# Reshaping a nanobody against an SRPBCC family protein

The surface this nanobody covered on its target, an SRPBCC family protein, combined hydrophobic strand and helix residues with loops bearing both acidic and basic side chains. Nothing was measured in a lab: every structure and outcome came from a prediction model.

Target sequence: MGDYRQSITVGVPPALLFSYLADVHNLPKYMPRLTSAEPSGGDKVDVTARIDPEDAPEQDVAGEAWIKVVEDGKSLEWGAAGPHDYHGKLHIGPGDTERNATLVVELHTERTEGDQVDRGLQETLSGIKQAAESR

Starting nanobody: QVQLQESGGGLVQPGGSLRLSCAASGSISDFVLLGWYRQAPGKQREQVATITRLGITYYADSVKGRFTISRDNAKNTVYLQMNSLKPEDTAVYYCNAIELRLATDDLESWGQGTQVTVSS

Backbone model:
């Protein structure tokens, strides 16, 4: 079981970053293992994901995620369908100027997973920064 | 944390049948991939059969037509029906499940394994 927190500065205004992240169609732009993402009712998102089984070739499978607005303009939660309590929160706040945003991720998982989770979160935050700044 | 427990292995004569079961401690309907793998002595573990969340199946060439994977979401159980068993099918059989995660690597869970021995 673990709780993880990482942050990054994104060079877009907070309102634009929130709108970008709240649009589920943008997920594949910063989560490269997702090849498609479509809303499917309520907070649910149908995804196609490339998975990498330990002793078999990579393959694409249909999966289910969820994304929920917790506080409009400020925070989102997300997770994937599965038996473990795996979920995260994105918090969006002001940066140093009106043109920048601070993006904080908090992740909860029922597994102790070590420093690779922190590296994965930083890679994800960097991907969001890159995609949002290039939109 | 979901736990996977295999059962149904044992000793069987060539041409015989066994049905393996994999009981999960939580819901299996949310795994994106469920599967059976096997490892014979001195060999790498190999994928034998898989079934996706939507019911799409895959079988290794060596077992096609003889093995059938299935799932019972209500019982949280995955099955492998093994017919026309050959000595080459002798191995430890492992249940495997993959949970999709965003922002981090997917989670792959394994059972402890059940021995299948095909011999006269």
């Amino acid at each position: 079981m673990g709780d993880y927190r990482q942050s990054i500065t994104v060079g877009v205004p907070p309102a634009l970053l929130f709108s970008y992240l709240a649009d589920v169609h943008n997920l594949p732009k910063y989560m490269p293992r997702l090849t498609s993402a479509e809303p499917s009712g309520g907070d649910k998102v149908d995804v196609t994901a490339r998975i990498d089984p330990e002793d078999a070739p990579e393959q694409d499978v249909a999966g289910e995620a969820w994304i929920k607005v917790v506080e409009d303009g400020k925070s989102l939660e997300w997770g994937a369908a599965g038996p473990h309590d795996y979920h995260g929160k994105l918090h969006i706040g002001p940066g140093d100027t009106e043109r920048n945003a601070t993006l904080v991720v908090e992740l909860h998982t029922e597994r102790t997973e070590g420093d690779q989770v922190d590296r994965g979160l930083q890679e994800t935050l960097s991907g969001i920064k890159q995609a949002a700044e290039s939109r | 944390q979901v736990q996977l427990q295999e059962s149904g292995g044992g000793l069987v004569q060539p041409g015989g049948s066994l049905r393996l079961s994999c009981a999960a401690s939580g819901s299996i309907s949310d795994f994106v991939l469920l599967g059976w793998y096997r490892q014979a002595p001195g060999k790498q573990r190999e994928q034998v059969a898989t079934i996706t969340r939507l019911g799409i199946t895959y079988y290794a060439d060596s077992v096609k037509g003889r093995f059938t994977i299935s799932r019972d979401n209500a019982k949280n159980t995955v099955y492998l029906q093994m017919n026309s068993l050959k000595p080459e099918d002798t191995a430890v059989y492992y249940c495997n499940a993959i949970e999709l995660r965003l922002a981090t690597d997917d989670l792959e869970s394994w059972g402890q394994g059940t021995q299948v021995t095909v011999s006269s």

Numbering runs sequentially along each chain, not by an antibody scheme. Residues belong to the nanobody unless marked as the target's. Each variant was made from, and compared with, the best design so far, called the incumbent.

## 1. D105->A, D106->I, E108->D

These CDR3 changes lowered predicted affinity sharply. D105 had only grazed target R33, but D106 had formed a salt bridge with it, which isoleucine cannot do. E108 had lain against target P53 and E54. The model could not place the variant reliably, so its new contacts were unknown.

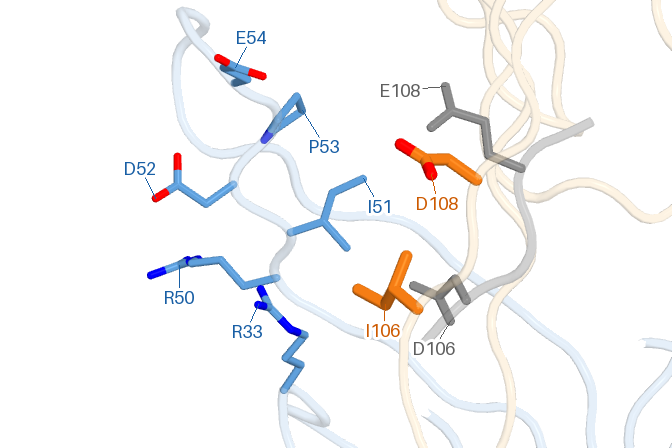
D106->I and E108->D near target R33, P53 and E54, with old side chains gray, new ones orange and target residues blue. The close-ups each come from a single predicted structure, whose polar contacts are dashed; the description keeps to bonds found in a majority of the models.

## 2. D30->Y, L100->V

By the model, this pair was far less likely to bind. In CDR1, D30 had rested on target A81 and G82, while CDR3's L100 met target A49. Tyrosine adds bulk and valine shortens reach, but without a dependable structure neither could be singled out.

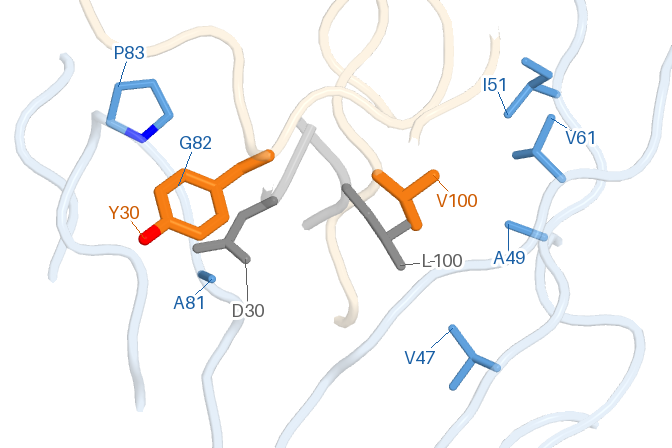
L100->V and D30->Y with target A49, A81 and G82.

## 3. L102->K, L107->N

Predicted affinity fell steeply with these CDR3 changes. L102 had nestled among target M31, L34 and W78, and L107 against target R111. No trustworthy pose emerged; putting lysine's charge in that greasy site was a plausible cause.

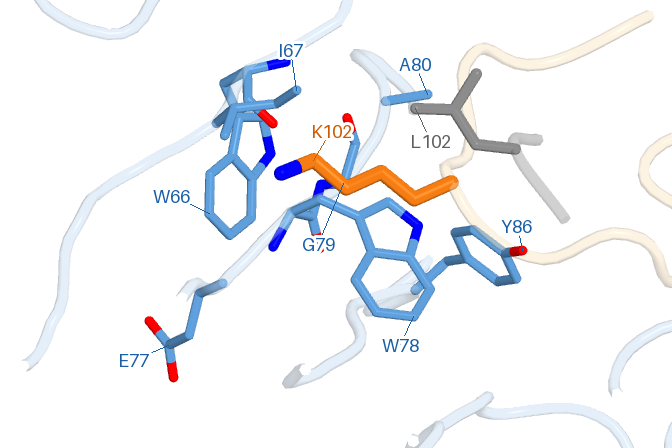
L102->K, overlaid on the incumbent's pose, near target I67, W78 and Y86.

## 4. V32->T, R53->K, D105->S

Although chemically modest, this variant was much less likely to bind, by the model, and its position was uncertain. CDR1's V32 had contacted target V61, a hydrophobic partner that may suit threonine less. CDR2's R53 and CDR3's D105 had made only glancing contacts.

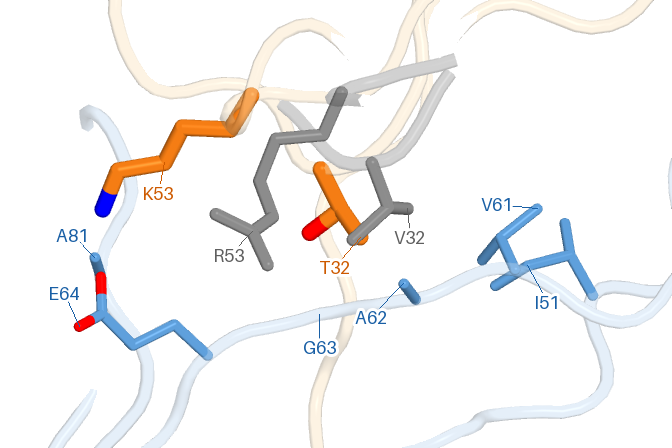
V32->T and R53->K beside target V61, A62, G63 and E64.

## 5. S27->R, R53->W, D105->L

One change in each CDR left predicted affinity far lower. S27 had merely brushed target P83, R53 target A62 to E64, and D105 target R33. All three replacements were bulkier, but no clear pose resulted, and such faint contacts did not explain the drop.

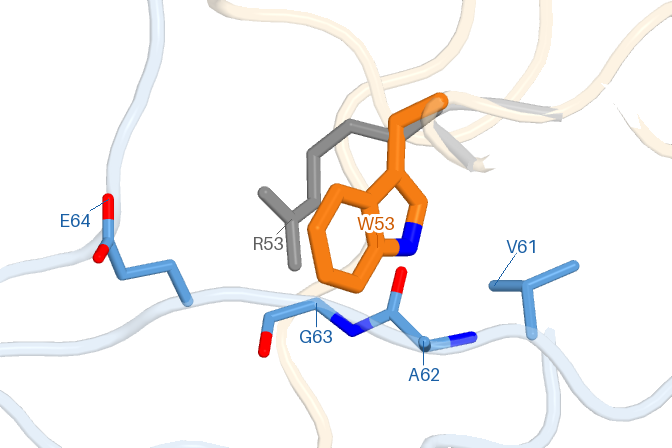
R53->W, overlaid on the incumbent's pose, beside target A62, G63 and E64.

## 6. F31->P, T104->Y, L107->F

The model rated this variant far less likely to bind and could not settle its placement. CDR1's F31 had covered target P83. In CDR3, T104 had hydrogen-bonded to target Y86 beside target V117 and L121, perhaps leaving too little room for tyrosine. Phenylalanine also added bulk where L107 had met target R111.

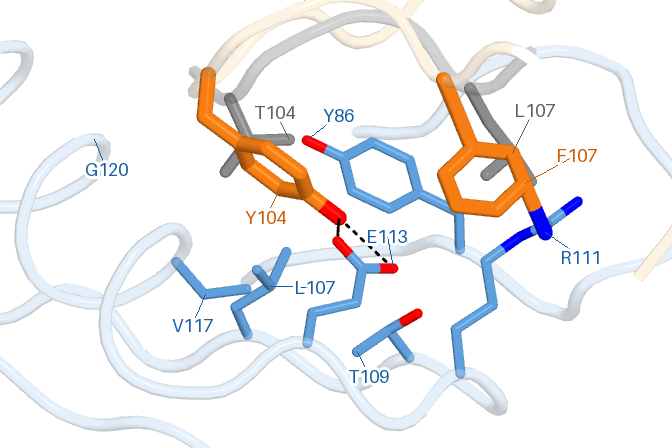
T104->Y and L107->F near target Y86, R111 and V117.

## 7. R53->K, L102->T, D105->N

Predicted affinity dropped heavily, with no reliable complex to inspect. R53 and D105 had been peripheral, whereas L102 had occupied the site by target M31 and W78. Small, polar threonine would probably fill it poorly, though the changes were not separated.

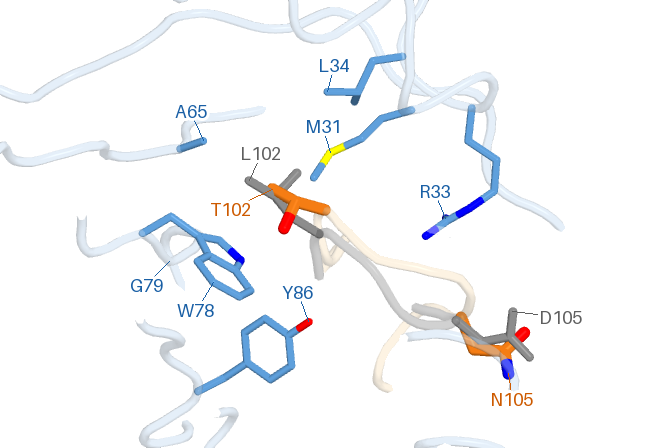
L102->T and D105->N, overlaid on the incumbent's pose, with target M31, R33 and W78.

## 8. E99->M, L107->F

This CDR3 pair was much less likely to bind, by the model. E99 had lain along target G82 to H84 and hydrogen-bonded to the histidine, a bond methionine is ill-equipped to keep. Phenylalanine at 107 was also suspect, and no credible pose distinguished them.

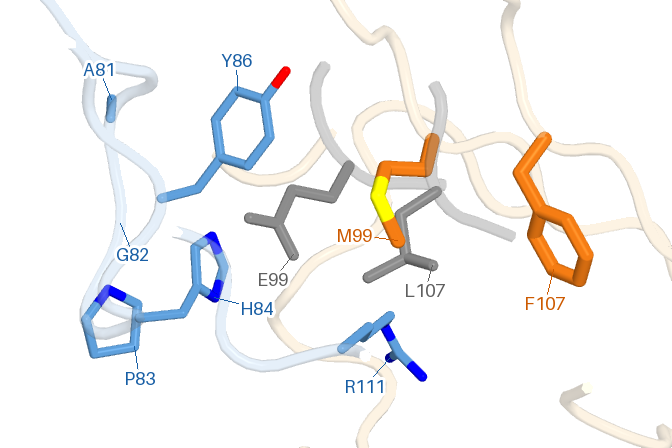
E99->M and L107->F near target P83, H84 and R111.

## 9. T104->A, L107->P

These CDR3 changes raised predicted affinity, and the variant became the incumbent. A104 kept the backbone hydrogen bond to target R33 while giving up threonine's contacts with target Y86, V117 and L121. P107 still leaned on target R111, which gained hydrogen bonds from S109 and the E108 backbone but lost one from Q1. Proline may have steadied the loop, although neither change was tested alone.

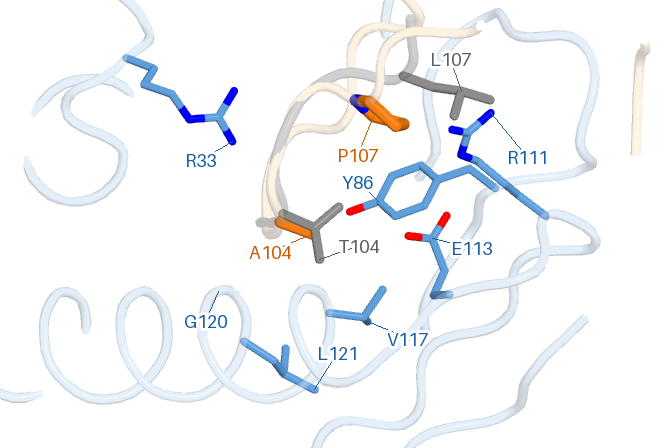
T104->A and L107->P with target R33, Y86, R111 and V117.

## 10. D30->N, L54->D, A103->M

By the model, this variant was more likely to bind, and all three changes were carried forward. N30 retained the contacts with target A81 and G82, and CDR2's D54, like the leucine, only skimmed target A62. In CDR3, M103 kept alanine's contacts with target W78 and T124 and reached target L90, though a backbone bond to target Y86 disappeared. Fuller hydrophobic packing was a reasonable, unproven explanation. Elsewhere, T50 gained a hydrogen bond to target Q59.

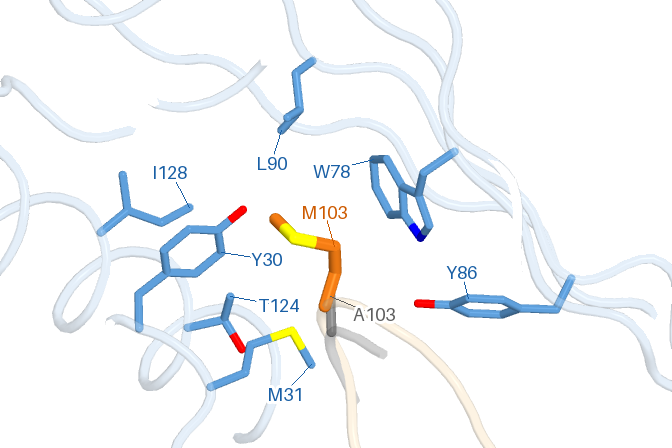
A103->M among target W78, L90 and T124.

## 11. L33->K, R53->I, P107->K

Predicted affinity was far below the new incumbent's, and the pose was unresolved. Lysine put a charge where CDR1's L33 had met hydrophobic target I51 and V61. Isoleucine could not keep the salt bridge R53 had by then formed with target E64, and K107 risked repelling target R111.

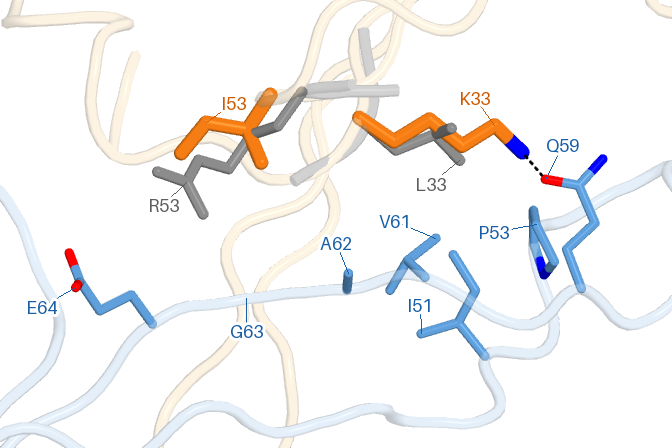
L33->K and R53->I near target I51, V61 and E64.

## 12. L33->G, T50->V, E99->K

The model judged this combination much less likely to bind and offered no firm placement. Glycine removed the side chain covering target I51 and V61. Valine lacked the hydroxyl that CDR2's T50 offered target Q59, and lysine reversed the charge beside target H84. Any could have mattered.

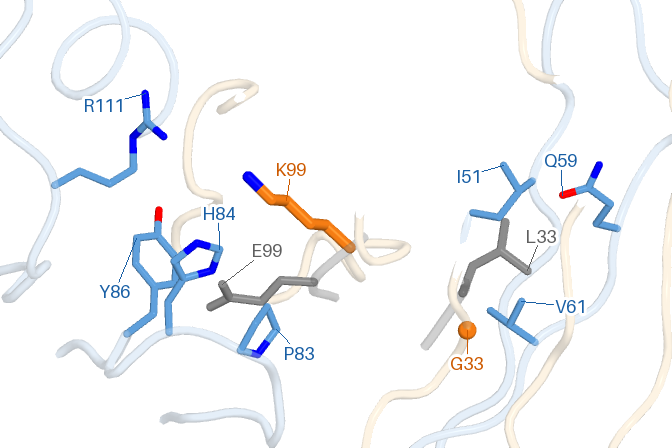
E99->K and L33->G with target I51, V61 and H84.

## 13. Y58->I, L100->V, E108->L

A large fall in predicted affinity followed, without a usable pose. CDR2's Y58 had just grazed target Q59, L100 had sat loosely near target V47, A49 and I51, and E108 had hydrogen-bonded to the target E54 backbone. Both variants carrying L100->V fared badly, hinting that leucine's length mattered.

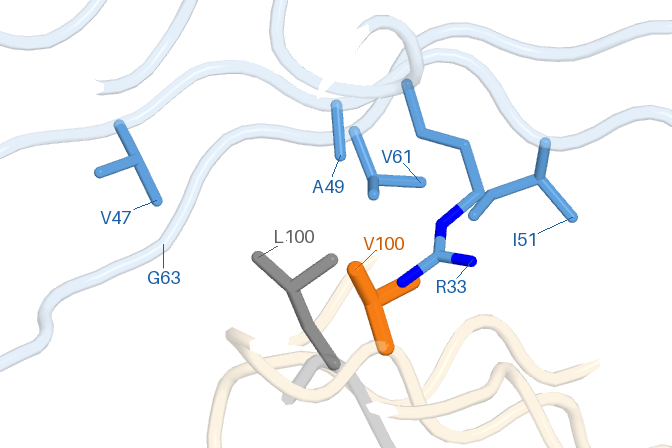
L100->V near target V47, A49 and I51.

## 14. I98->V, A104->E

With these CDR3 changes, predicted affinity was much lower. I98 had pressed against target I51 and P53; valine scarcely reached the former. E104 gained a hydrogen bond to target T109 and a salt bridge with target R111, but approached acidic target E110. Lost packing and charge repulsion may have outweighed the added bonds.

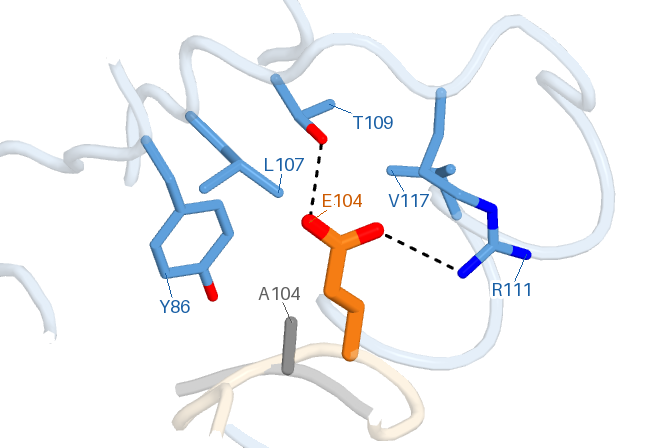
A104->E beside target Y86, T109 and R111.

## 15. Y58->N, A104->T, E108->A

Predicted affinity was essentially unchanged, and the incumbent stayed. Position 58 remained marginal, and T104 traded contact with target Y86 for target L121. A108 lost glutamate's contacts with target P53 and E54, but also its like-charge clash with the latter. Those effects may have cancelled; E108 at least appeared dispensable in this combination.

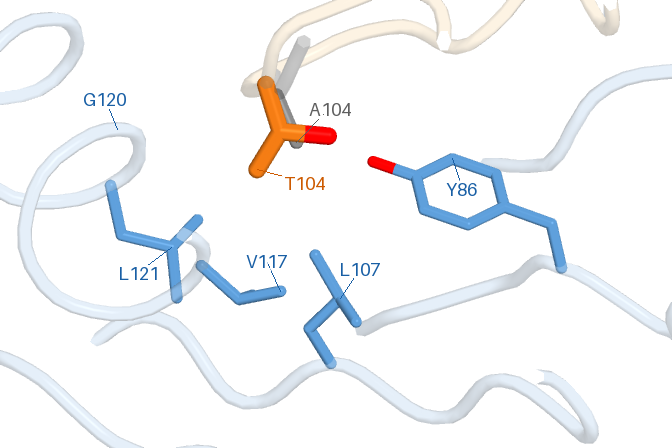
A104->T near target Y86, V117 and L121.

## 16. R53->Y, E99->N, R101->N

This variant was far less likely to bind, by the model, which found no convincing pose. It removed the charges behind two salt bridges, R53 to target E64 and CDR3's R101 to target E113. It also shortened the side chain that had hydrogen-bonded to target H84.

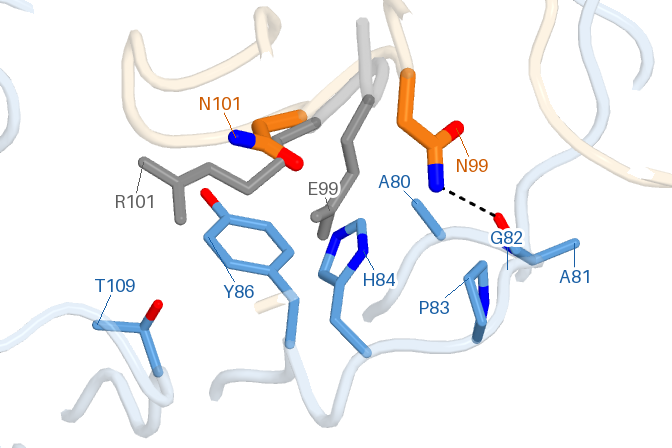
R101->N and E99->N near target P83, H84 and Y86.

## 17. S27->E, I98->L, E99->D

Predicted affinity declined steeply. E27, like serine, hardly touched target P83. L98 kept target I51 but lost target P53, while D99 lost the hydrogen bond to target H84. Since the last two changes preserved chemical character, shape and reach probably mattered.

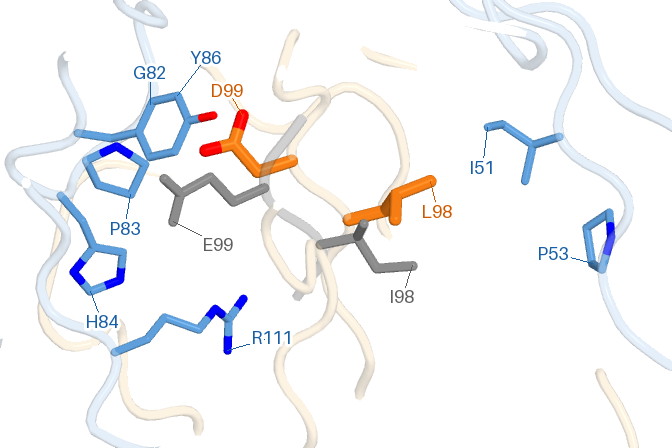
E99->D and I98->L with target I51, P53 and H84.

## 18. R101->M, P107->Y

By the model, this CDR3 pair was much less likely to bind. M101 kept its backbone bond to target R33 and contact with target Y86, but lost the salt bridge to target E113. Y107 retained target R111 and added target H84, while Q1 and V2 lost interactions with that histidine. The ring may have crowded the nanobody's N-terminus.

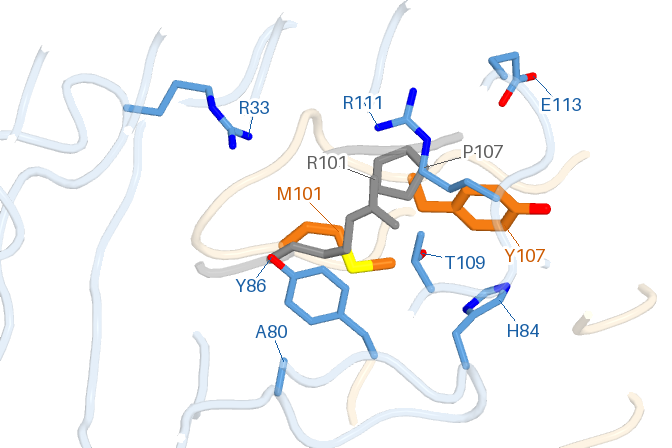
R101->M and P107->Y near target H84, R111 and E113.

## What this target wants from a binder

The best design was variant 10, carrying D30->N, L54->D, A103->M, T104->A and L107->P. Its predicted affinity was far higher than the starting design's, though the modelled interface was only moderately confident.

Final nanobody: QVQLQESGGGLVQPGGSLRLSCAASGSISNFVLLGWYRQAPGKQREQVATITRDGITYYADSVKGRFTISRDNAKNTVYLQMNSLKPEDTAVYYCNAIELRLMADDPESWGQGTQVTVSS

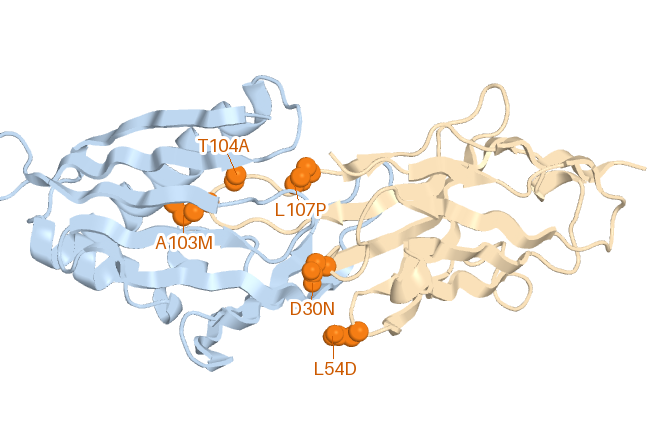
The final complex, with the target pale blue, the nanobody pale orange and side chains differing from the start as orange spheres.

Because changes always came in groups, single-position preferences remain inferences. The predictions favor a hydrophobic CDR3 anchor: leucine at 102 against target M31, I67 and W78, and methionine at 103 reaching target L90. They also favor isoleucine at 98 over target I51 and P53, leucine at 100, and nonpolar V32 and L33 against target V61. Position 104 suited a small residue, alanine or threonine, and 107 suited proline.

Around that core, the predictions favor glutamate at 99 for target H84, arginines at 53 and 101 for target E64 and E113, and aspartate at 106 for target R33. They argue against charges in the hydrophobic contacts, large residues at 104, aromatic rings at 107, and even conservative changes at 98 to 100.